A lysine, flanked by exposed hydrophobic side chains, marked the site where an antibody Fv met its target, an HTH LytTR-type domain-containing protein from Bacteroidota. Every structure and outcome here was predicted by a model, and none was measured.

Target: MQSFFFIHLKGKFVRIDVKDIRYALSVAHHVKICVEQGTFIPHLSLKQLETILPVKSFCRVNRGTLVALNRIISFDKDEVVLKDIRFSFGDKYRKELEGKITVMLHQGGSSVKDVQSVAKKTSCAFQE

Starting Fv: VH: QVQLQQWGAGLLKPSETLSLTCGVYGESISGQLWSWVRQPPGKRLEWIGEINDQGYSLYHPSLKSRVTISLDMSKNQFSLNLTSVTAADTAVYFCARNSPESNFAFDPWGQGTLVTVSS VL: DIQMTQSPSFVSASVGDRVTITCRASQGINNNLAWYQQKPGKAPKLVIYAASSLQSGVPSRFSGSGSGTEFTLTISSLQPEDFATYYCQHYIHGGSFGQGTKLEIK

In silico complex, binder last:
């Protein structure tokens, strides 16, 4: 797993630390990479960025938005919420997010019986 | 050349909803990032929010509960709604393009609309 | 939130003078800094983006420098049309503007 990478900006290579990335947006022919202390706007596609980032740490939530999983505060059927921003949650992307995170169910015990009882209540289809 | 023209009612009473529209000419609104900014009389510029056509929006925390920015793809326009206005919302309101050619600095801007909220 | 502080707040200068305006960010913003010129009753006009890049159509007497937390705008030889208010802006988490520097004729 790479902890950092370089992007080309105006004739120099600029370091981006993966742990600092909060989210990234596709905007025209650029990607807006939002980190804790700034924004980088390289001439890259979101798809290119996605291929170099740790697949277990990031997730598309809609056509133009990639979020860091450790920055998600909450989500529901309509949106994904980070500290100071929210994104629409696209139907196509739910299975991917659900496959990358753990949801503790109501009455979450460690026994097989407890798991089955909670699963009946939620009726949601989560993928692993 | 991209040009922004804005319109909307400039005189409001307290508790009304501010509604402004920005028309985009010379470029498609699709795939781009669009902002609203305001400037109270004699004060600094204040960014209100930004939106794109792919589910991203961000609003200034102090306005988040009252503000909505919307896109109308068929008219190539975007709009600002600010509910429950007070005298503190009196300002010149500008639309702007977050320019990818200029590292997403604002270029161009709309001509500005003075919105006065009576006290 | 990242606070942007400009200095000075006010400059009185003559045509032909060299003027430098400073902008400081409360935390690092790399080169994500723009400068705008605003005349009374008009929309702001982009002058410098990415801390040091001159916007198309802006005279070469304008220049920007800095990175991280401290930035400057320099006008090397003032012209009558340069008397205006100048704002710096960062673009992080919704951006914010400095309080402005008013440049007036002496």
């Amino acid at each position: 797993m790479q902890s950092f990478f370089f992007i080309h900006l105006k004739g120099k290579f600029v370091r981006i630390d993966v742990k600092d990335i909060r989210y990234a947006l596709s905007v025209a022919h650029h990607v807006k990479i939002c980190v804790e202390q700034g924004t980088f706007i390289p001439h890259l596609s979101l798809k290119q960025l996605e291929t170099i980032l740790p697949v277990k740490s990031f997730c598309r939530v809609n056509r133009g938005t990639l979020v860091a999983l450790n920055r998600i505060i909450s989500f529901d059927k309509d949106e994904v919420v980070l500290k100071d921003i929210r994104f629409s949650f696209g139907d196509k992307y739910r299975k991917e997010l659900e496959g990358k995170i753990t949801v503790m169910l109501h009455q979450g015990g460690s026994s097989v019986k407890d798991v089955q009882s909670v699963a009946k209540k939620t009726s949601c289809a989560f993928q692993e | 050349q991209v040009q922004l023209q804005q319109w909307g009612a400039g005189l409001l009473k307290p508790s009304e909803t501010l509604s402004l529209t920005c028309g985009v000419y010379g470029e498609s609104i699709s795939g781009q990032l669009w902002s609203w900014v305001r400037q109270p009389p004699g004060k600094r510029l204040e960014w209100i929010g930004e939106i794109n056509d792919q589910g991203y929006s961000l609003y200034h925390p102090s306005l988040k509960s009252r503000v909505t920015i919307s896109l109308d793809m068929s008219k190539n326009q975007f709009s600002l709604n600010l509910t429950s206005v007070t005298a503190a919302d009196t300002a010149v309101y500008f639309c702007a393009r977050n320019s990818p050619e200029s590292n997403f600095a604002f270029d161009p801007w709309g001509q500005g609309t003075l919105v006065t909220v009576s006290s | 939130d990242i606070q942007m502080t400009q200095s000075p707040s006010f400059v009185s200068a003559s045509v032909g003078d060299r003027v430098t305006i400073t902008c400081r960010a409360s935390q690092g913003i790399n080169n994500n800094l723009a400068w705008y010129q605003q005349k009374p009753g008009k929309a702001p006009k982009l002058v410098i983006y990415a801390a040091s890049s001159l916007q198309s159509g802006v005279p070469s007497r304008f220049s920007g420098s800095g990175s991280g937390t401290e930035f400057t705008l320099t006008i090397s030889s003032l012209q009558p049309e340069d008397f205006a208010t100048y704002y710096c802006q960062h673009y992080i988490h919704g951006g914010s503007f400095g309080q402005g520097t008013k440049l007036e004729i002496k």

Numbering runs sequentially along each chain, with no antibody numbering scheme. Residues labelled heavy or light belong to the binder.

That lysine, target K32, began in a salt bridge with heavy E50. Heavy L33 rested on target V27, and heavy Y56 covered target L25, I85 and F87. Heavy G31 and G55 made backbone-to-backbone hydrogen bonds with target A28 and S88, respectively, while the light chain reached target K10, R22, G38 and T39.

## Trial 1: Both chains

Heavy G55→Y, light N32→S and light I92→T together scored below the starting design. The original residues had hydrogen-bonded to the backbone of target S88 and T39 and leaned on target G38. The variant could not be placed reliably, so neither its contacts nor the responsible edit could be identified.

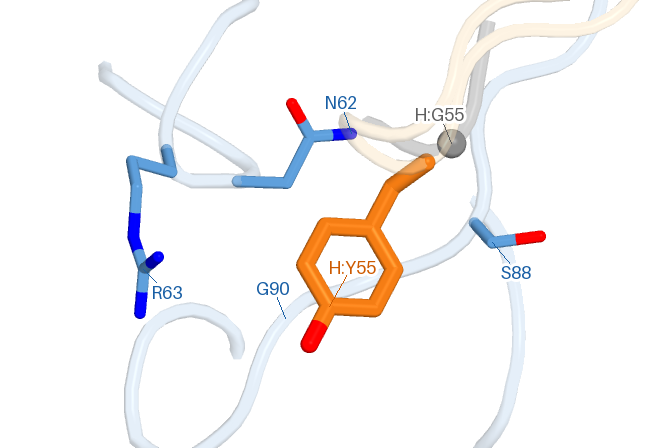
Heavy G55→Y near target N62, R63 and S88, with the old residue in gray, the new one in orange and the target's residues in blue. In every panel, a dashed line is a polar contact in that particular model; some don't hold up in repeat predictions, and the text doesn't count them.

## Trial 2: Heavy 98

Heavy N98→F came out ahead in the prediction. In CDR-H3, the asparagine had held no lasting contact, whereas the phenylalanine settled against target I41, probably burying exposed hydrophobic surface. Elsewhere, heavy D53 gained a salt bridge with target R63, and heavy P100 took over from heavy F104 on target V27. This variant became the running best.

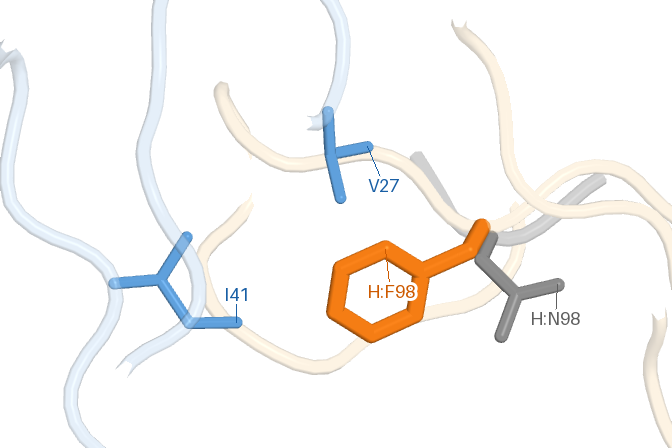
Heavy N98→F with target V27 and I41.

## Trial 3: Heavy 53

With heavy D53→N, computed binding went down sharply. The CDR-H2 aspartate had paired with target R63, and the variant had no dependable placement. Asparagine is similar in size but neutral, with different hydrogen bonding, so either the charge or the loop's shape may have mattered.

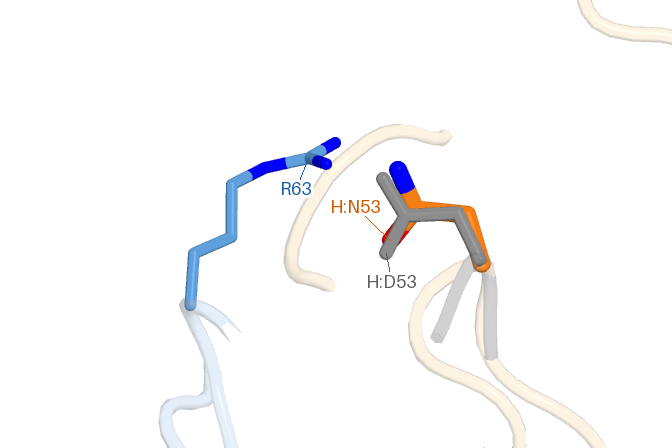
Heavy D53→N, overlaid on the earlier design's pose, beside target R63.

## Trial 4: Light 93

Light H93→K scored about level with the running best and was not kept. The CDR-L3 histidine had only skimmed the target, including R22 and Y23, and the lysine merely grazed target T39. A new salt bridge between heavy K64 and target D84 brought no evident benefit.

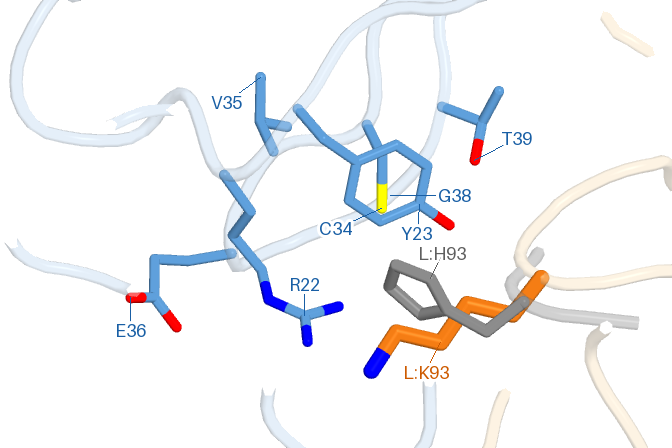
Light H93→K among target R22, Y23, G38 and T39.

## Trial 5: Heavy 101

Heavy E101→P underperformed badly in silico. The glutamate had hardly reached target H30, and the variant's placement was uncertain, so contacts did not explain the drop. Proline restricts the backbone, and a second one directly after heavy P100 may have distorted CDR-H3.

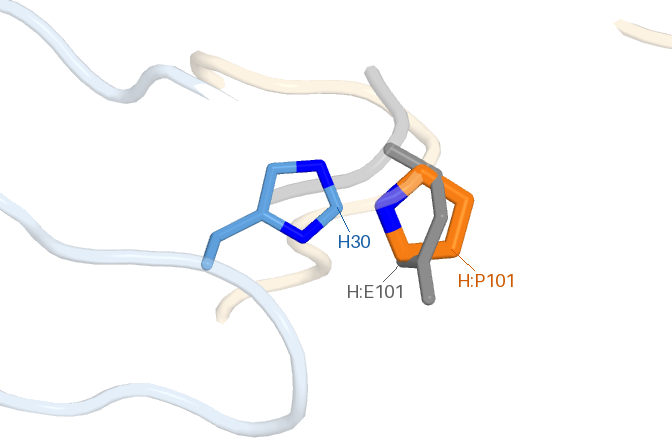
Heavy E101→P beside target H30.

## Trial 6: Two glycines and a tyrosine

Heavy G31→A, heavy G55→A and light Y49→P came out far behind in the prediction. Heavy A31 kept the backbone bond to target A28, and heavy A55 pressed on target S88, though neighbouring heavy Q54 lost its backbone bond there. In the framework, light P49 gave up the tyrosine's hydrogen bond and packing with target K10. Either disturbance could have contributed.

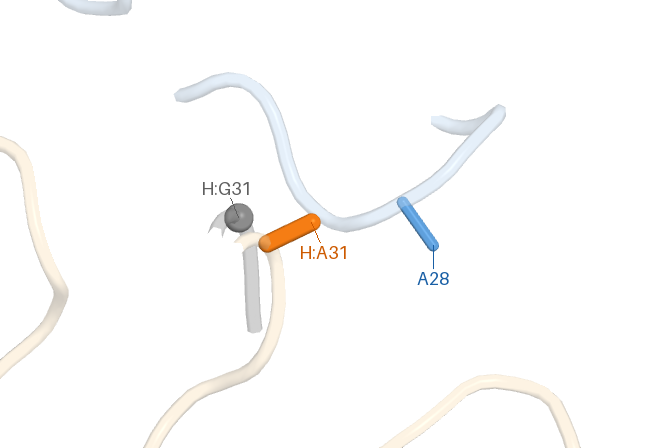
Heavy G31→A next to target A28.

## Trial 7: Heavy 55

Heavy G55→T made the Fv much less likely to bind, by the model. The glycine had lain lightly along target R86, F87 and S88, and no trustworthy arrangement emerged with threonine. A branched side chain may have crowded this strand or disfavored a backbone turn that glycine allows.

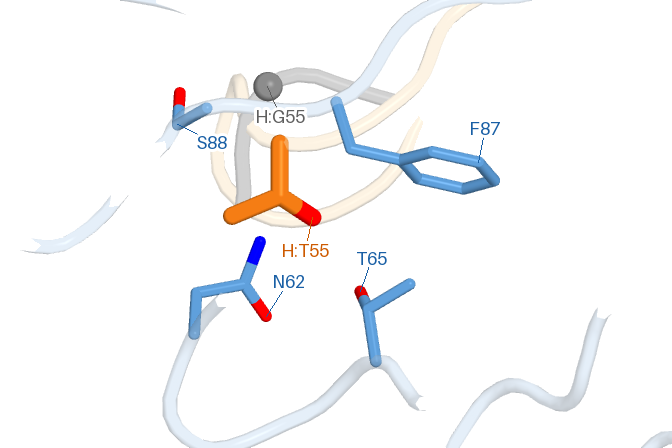
Heavy G55→T, overlaid on the earlier design's pose, with target N62, T65, F87 and S88.

## Trial 8: CDR-H1 and CDR-H2

Heavy G31→Y, L33→Y and Y56→H scored far below the running best. The edits altered the backbone partner of target A28, the leucine on target V27 and the ring over target L25, I85 and F87. With no reliable complex to inspect, added bulk and reduced hydrophobicity both remained possible causes.

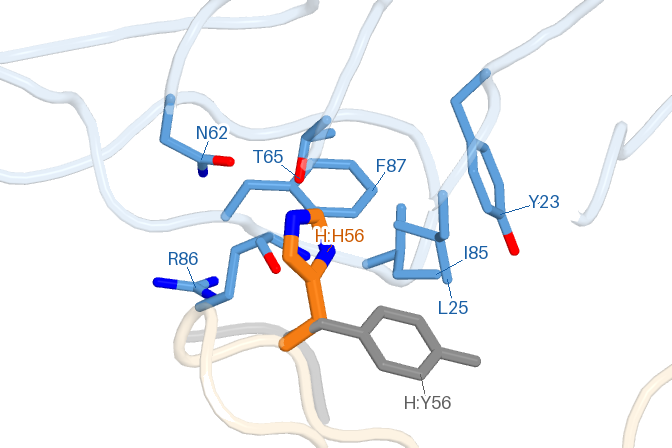
Heavy Y56→H facing target L25, I85 and F87.

## Trial 9: All three heavy loops

Computed binding fell steeply with heavy G31→M, L58→T and P100→V. Beforehand, the glycine had bonded to target A28, the leucine had brushed target D84, and the proline had sat against target V27 and H30. The new contacts could not be established. Replacing both a glycine and a proline may have reshaped the loops.

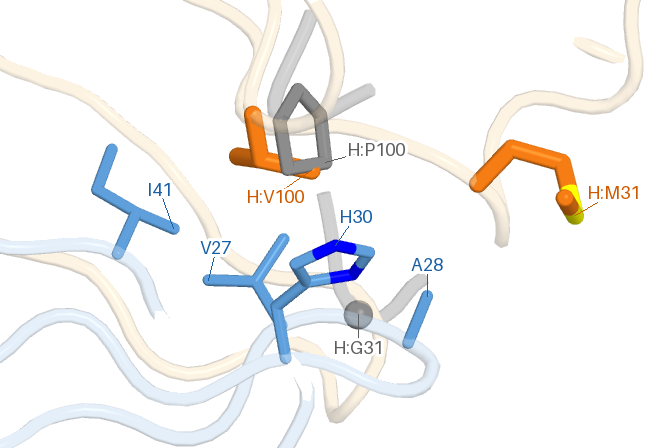
Heavy P100→V and G31→M around target V27, A28, H30 and I41.

## Trial 10: Light 53

Light S53→R underperformed the running best in silico. The small CDR-L2 serine had been in faint contact with target K10, and arginine brought a positive charge close to that lysine. Repulsion was the simplest reading.

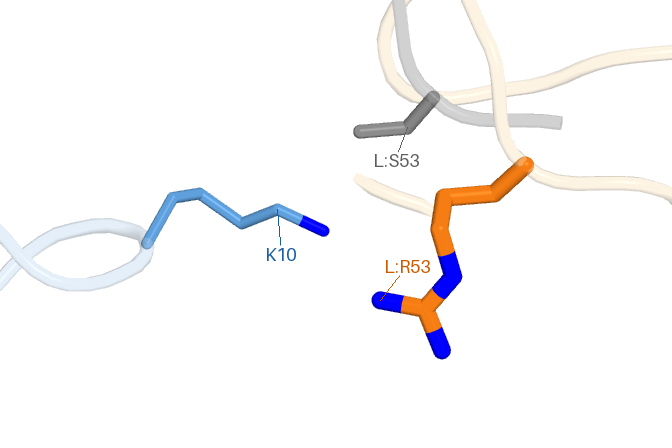
Light S53→R beside target K10.

## Trial 11: Three aromatic residues

Heavy Y56→F, heavy F104→G and light Y91→E scored above the running best, and all three were carried forward. Heavy F56 still covered target L25, I85 and F87, so that packing needed no hydroxyl. Heavy G104 surrendered the ring's hold on target T39, F40 and I41. Light E91 lost the tyrosine's hydrogen bond and packing with target K32, and heavy F98 now lay against that lysine. Removing bulk may have let F98 seat better, but no edit could be credited alone.

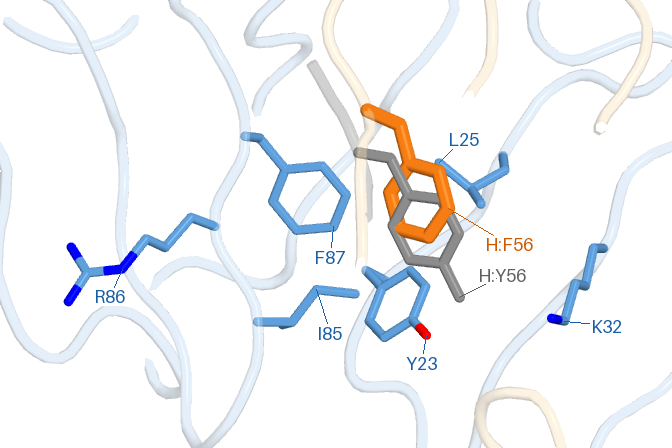
Heavy Y56→F with target L25, K32, I85 and F87.

## Trial 12: Heavy 104

Heavy G104→Y came out behind in the prediction. Where glycine had scarcely met target I41, tyrosine lay on target T39 and F40 and hydrogen-bonded to the T39 backbone. Other contacts formed too, although light S53 lost a hydrogen bond to target K10. The added contacts were thus a poor guide, perhaps because the ring shifted the fit elsewhere.

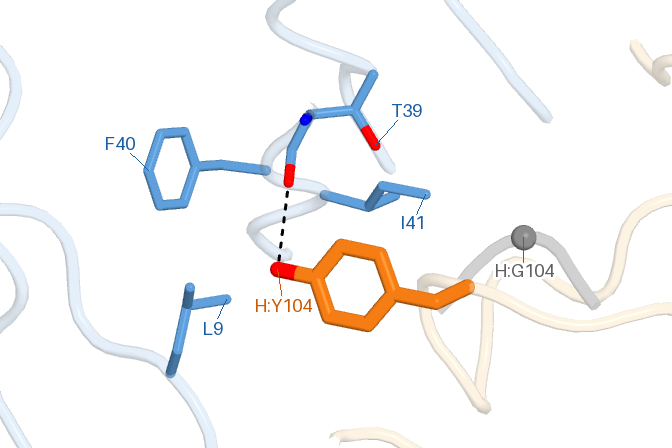
Heavy G104→Y near target T39, F40 and I41.

## Trial 13: Heavy 55 in a new background

Heavy G55→T, now made on the design from trial 11, lowered computed binding. The glycine's backbone bond to target S88 gave way to glancing contact with target N62 and S88. Heavy D53 and Q54 also lost their links to target R63 and N62, suggesting that threonine displaced this stretch of CDR-H2.

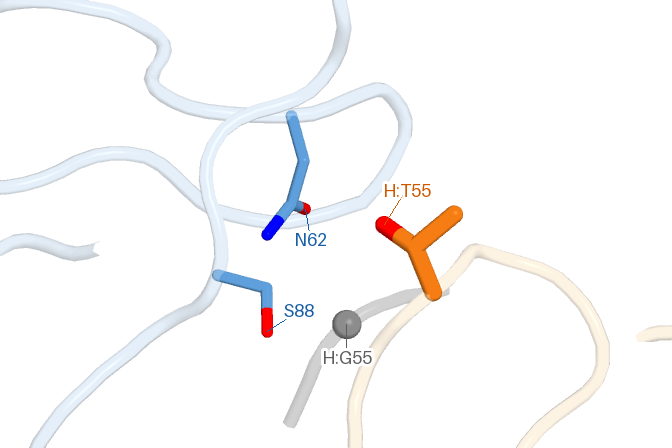
Heavy G55→T with target N62 and S88.

## Trial 14: CDR-H2 and CDR-H3

The combination of heavy G55→N, N103→A and G104→D scored far below the running best. Heavy N55 traded the backbone bond to target S88 for packing against target N62 and S88. Heavy A103 stayed marginal, while heavy D104 gained a hydrogen bond to target T39. Light E91 formed a salt bridge with target K32, but heavy F98 came off target V27. The new polar contacts apparently did not repay the losses.

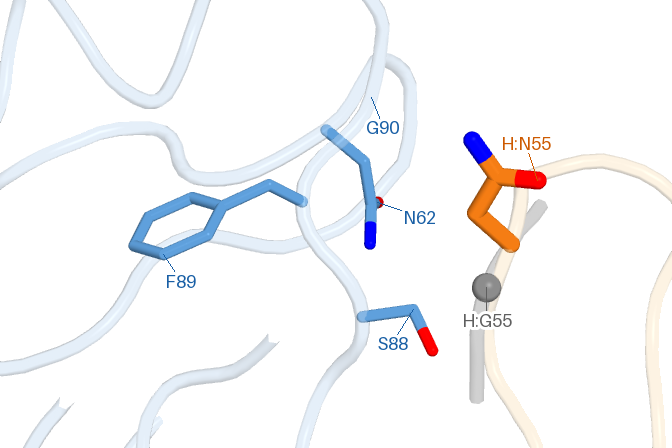
Heavy G55→N alongside target N62, S88, F89 and G90.

## Trial 15: Three hydrophobic positions

By the model, heavy L33→F, heavy F56→H and light I29→L left the Fv less likely to bind. Heavy F33 kept the leucine's contacts with target L25 and V27, and light L29 remained at the fringe of target Q37. Heavy H56 held target L25 but lost I85 and F87. That made the smaller, more polar ring a plausible cause, though it was never tested alone.

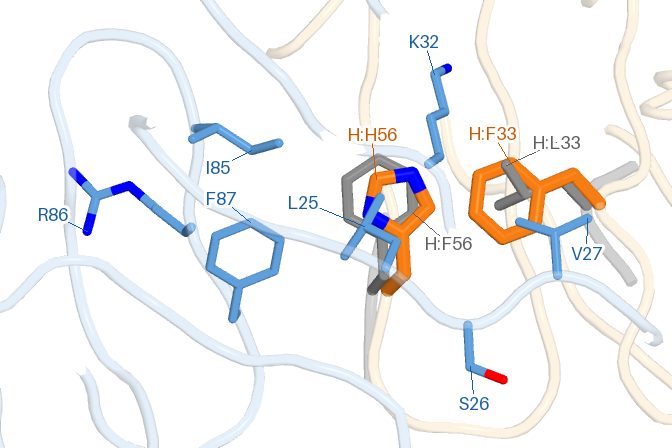
Heavy F56→H and L33→F with target L25, V27, I85 and F87.

## Trial 16: CDR-H3 and CDR-L1

Heavy N103→G, heavy F106→L and light N30→L outperformed the running best in silico and were kept. Light L30 exchanged a hydrogen bond to the backbone of target Q37 for packing across target Q37, G38 and F40, where a nonpolar side chain plausibly suited the aromatic ring. Both heavy positions had little or no target contact before or after, though they may have influenced loop shape. The gain came despite the loss of the salt bridge from heavy D53 to target R63.

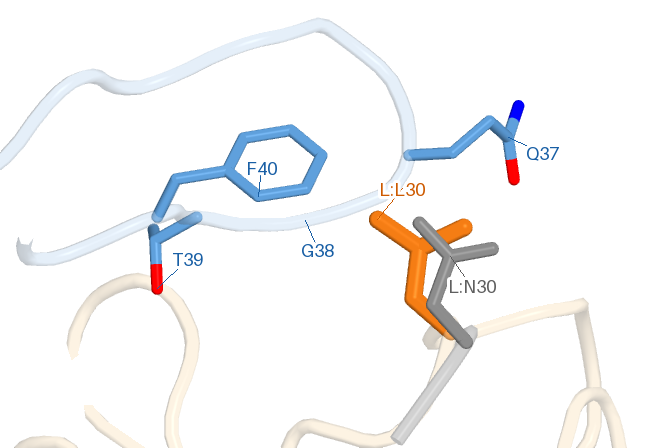
Light N30→L beside target Q37, G38, T39 and F40.

## Trial 17: CDR-H3 and CDR-L2

Heavy E101→D, heavy G104→L and light S53→T sent computed binding far down. Heavy D101, like the glutamate, only grazed target H30. Heavy L104 added packing on target T39 and I41, while light T53 lost the serine's hydrogen bond to target K10. This echoed trial 12, although the three effects could not be separated.

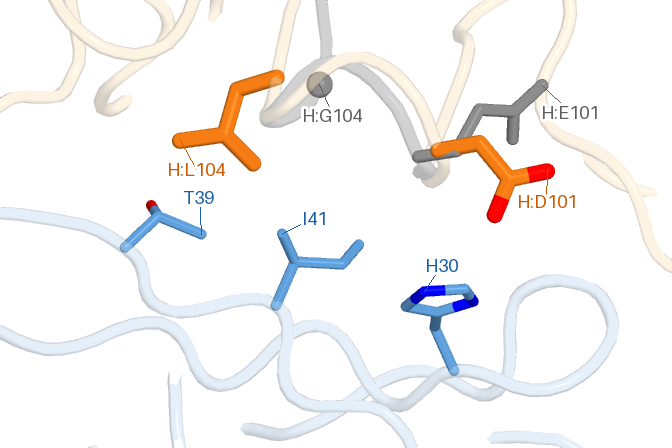
Heavy G104→L and E101→D with target H30, T39 and I41.

## The resulting design

The design from trial 16 was the best overall and came out far ahead of the start, with a confidently predicted interface. It carried heavy Y56→F, N98→F, N103→G, F104→G and F106→L, plus light N30→L and Y91→E.

Final Fv: VH: QVQLQQWGAGLLKPSETLSLTCGVYGESISGQLWSWVRQPPGKRLEWIGEINDQGFSLYHPSLKSRVTISLDMSKNQFSLNLTSVTAADTAVYFCARFSPESGGALDPWGQGTLVTVSS VL: DIQMTQSPSFVSASVGDRVTITCRASQGILNNLAWYQQKPGKAPKLVIYAASSLQSGVPSRFSGSGSGTEFTLTISSLQPEDFATYYCQHEIHGGSFGQGTKLEIK

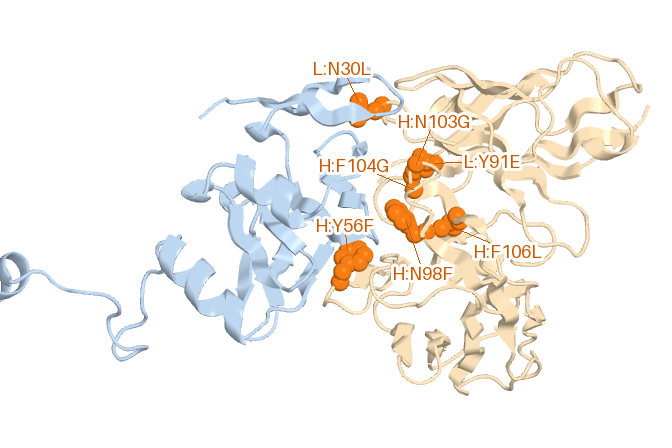
The whole final complex, with the target in pale blue, the binder in pale orange and side chains that differ from the start as orange spheres.

## What the predictions favored

The predictions favored hydrophobic side chains on the target's exposed strands: phenylalanine at heavy 98 against target V27, K32 and I41, phenylalanine or tyrosine at heavy 56 over target L25, I85 and F87, and leucine at light 30 beside target F40. Only the gain from heavy F98 was isolated. Heavy L33, L58 and P100 and light I92 added further packing.

Hydrogen bonds surrounded these patches. Heavy G31, Q54 and G55 engaged target A28, N62 and S88, respectively. Light N32 reached target T39, light S53 reached target K10, and the more tolerant light H93 reached target R22 and Y23.

The model preferred glycine at heavy 55, where every variant with a replacement fell behind, and at heavy 104, where larger residues added contacts without benefit. It also preferred aspartate to asparagine at heavy 53, even though that salt bridge did not persist. The changes to avoid were proline at heavy 101, a positive charge facing target K10 and, less certainly, histidine at heavy 56 or any replacement of heavy G31.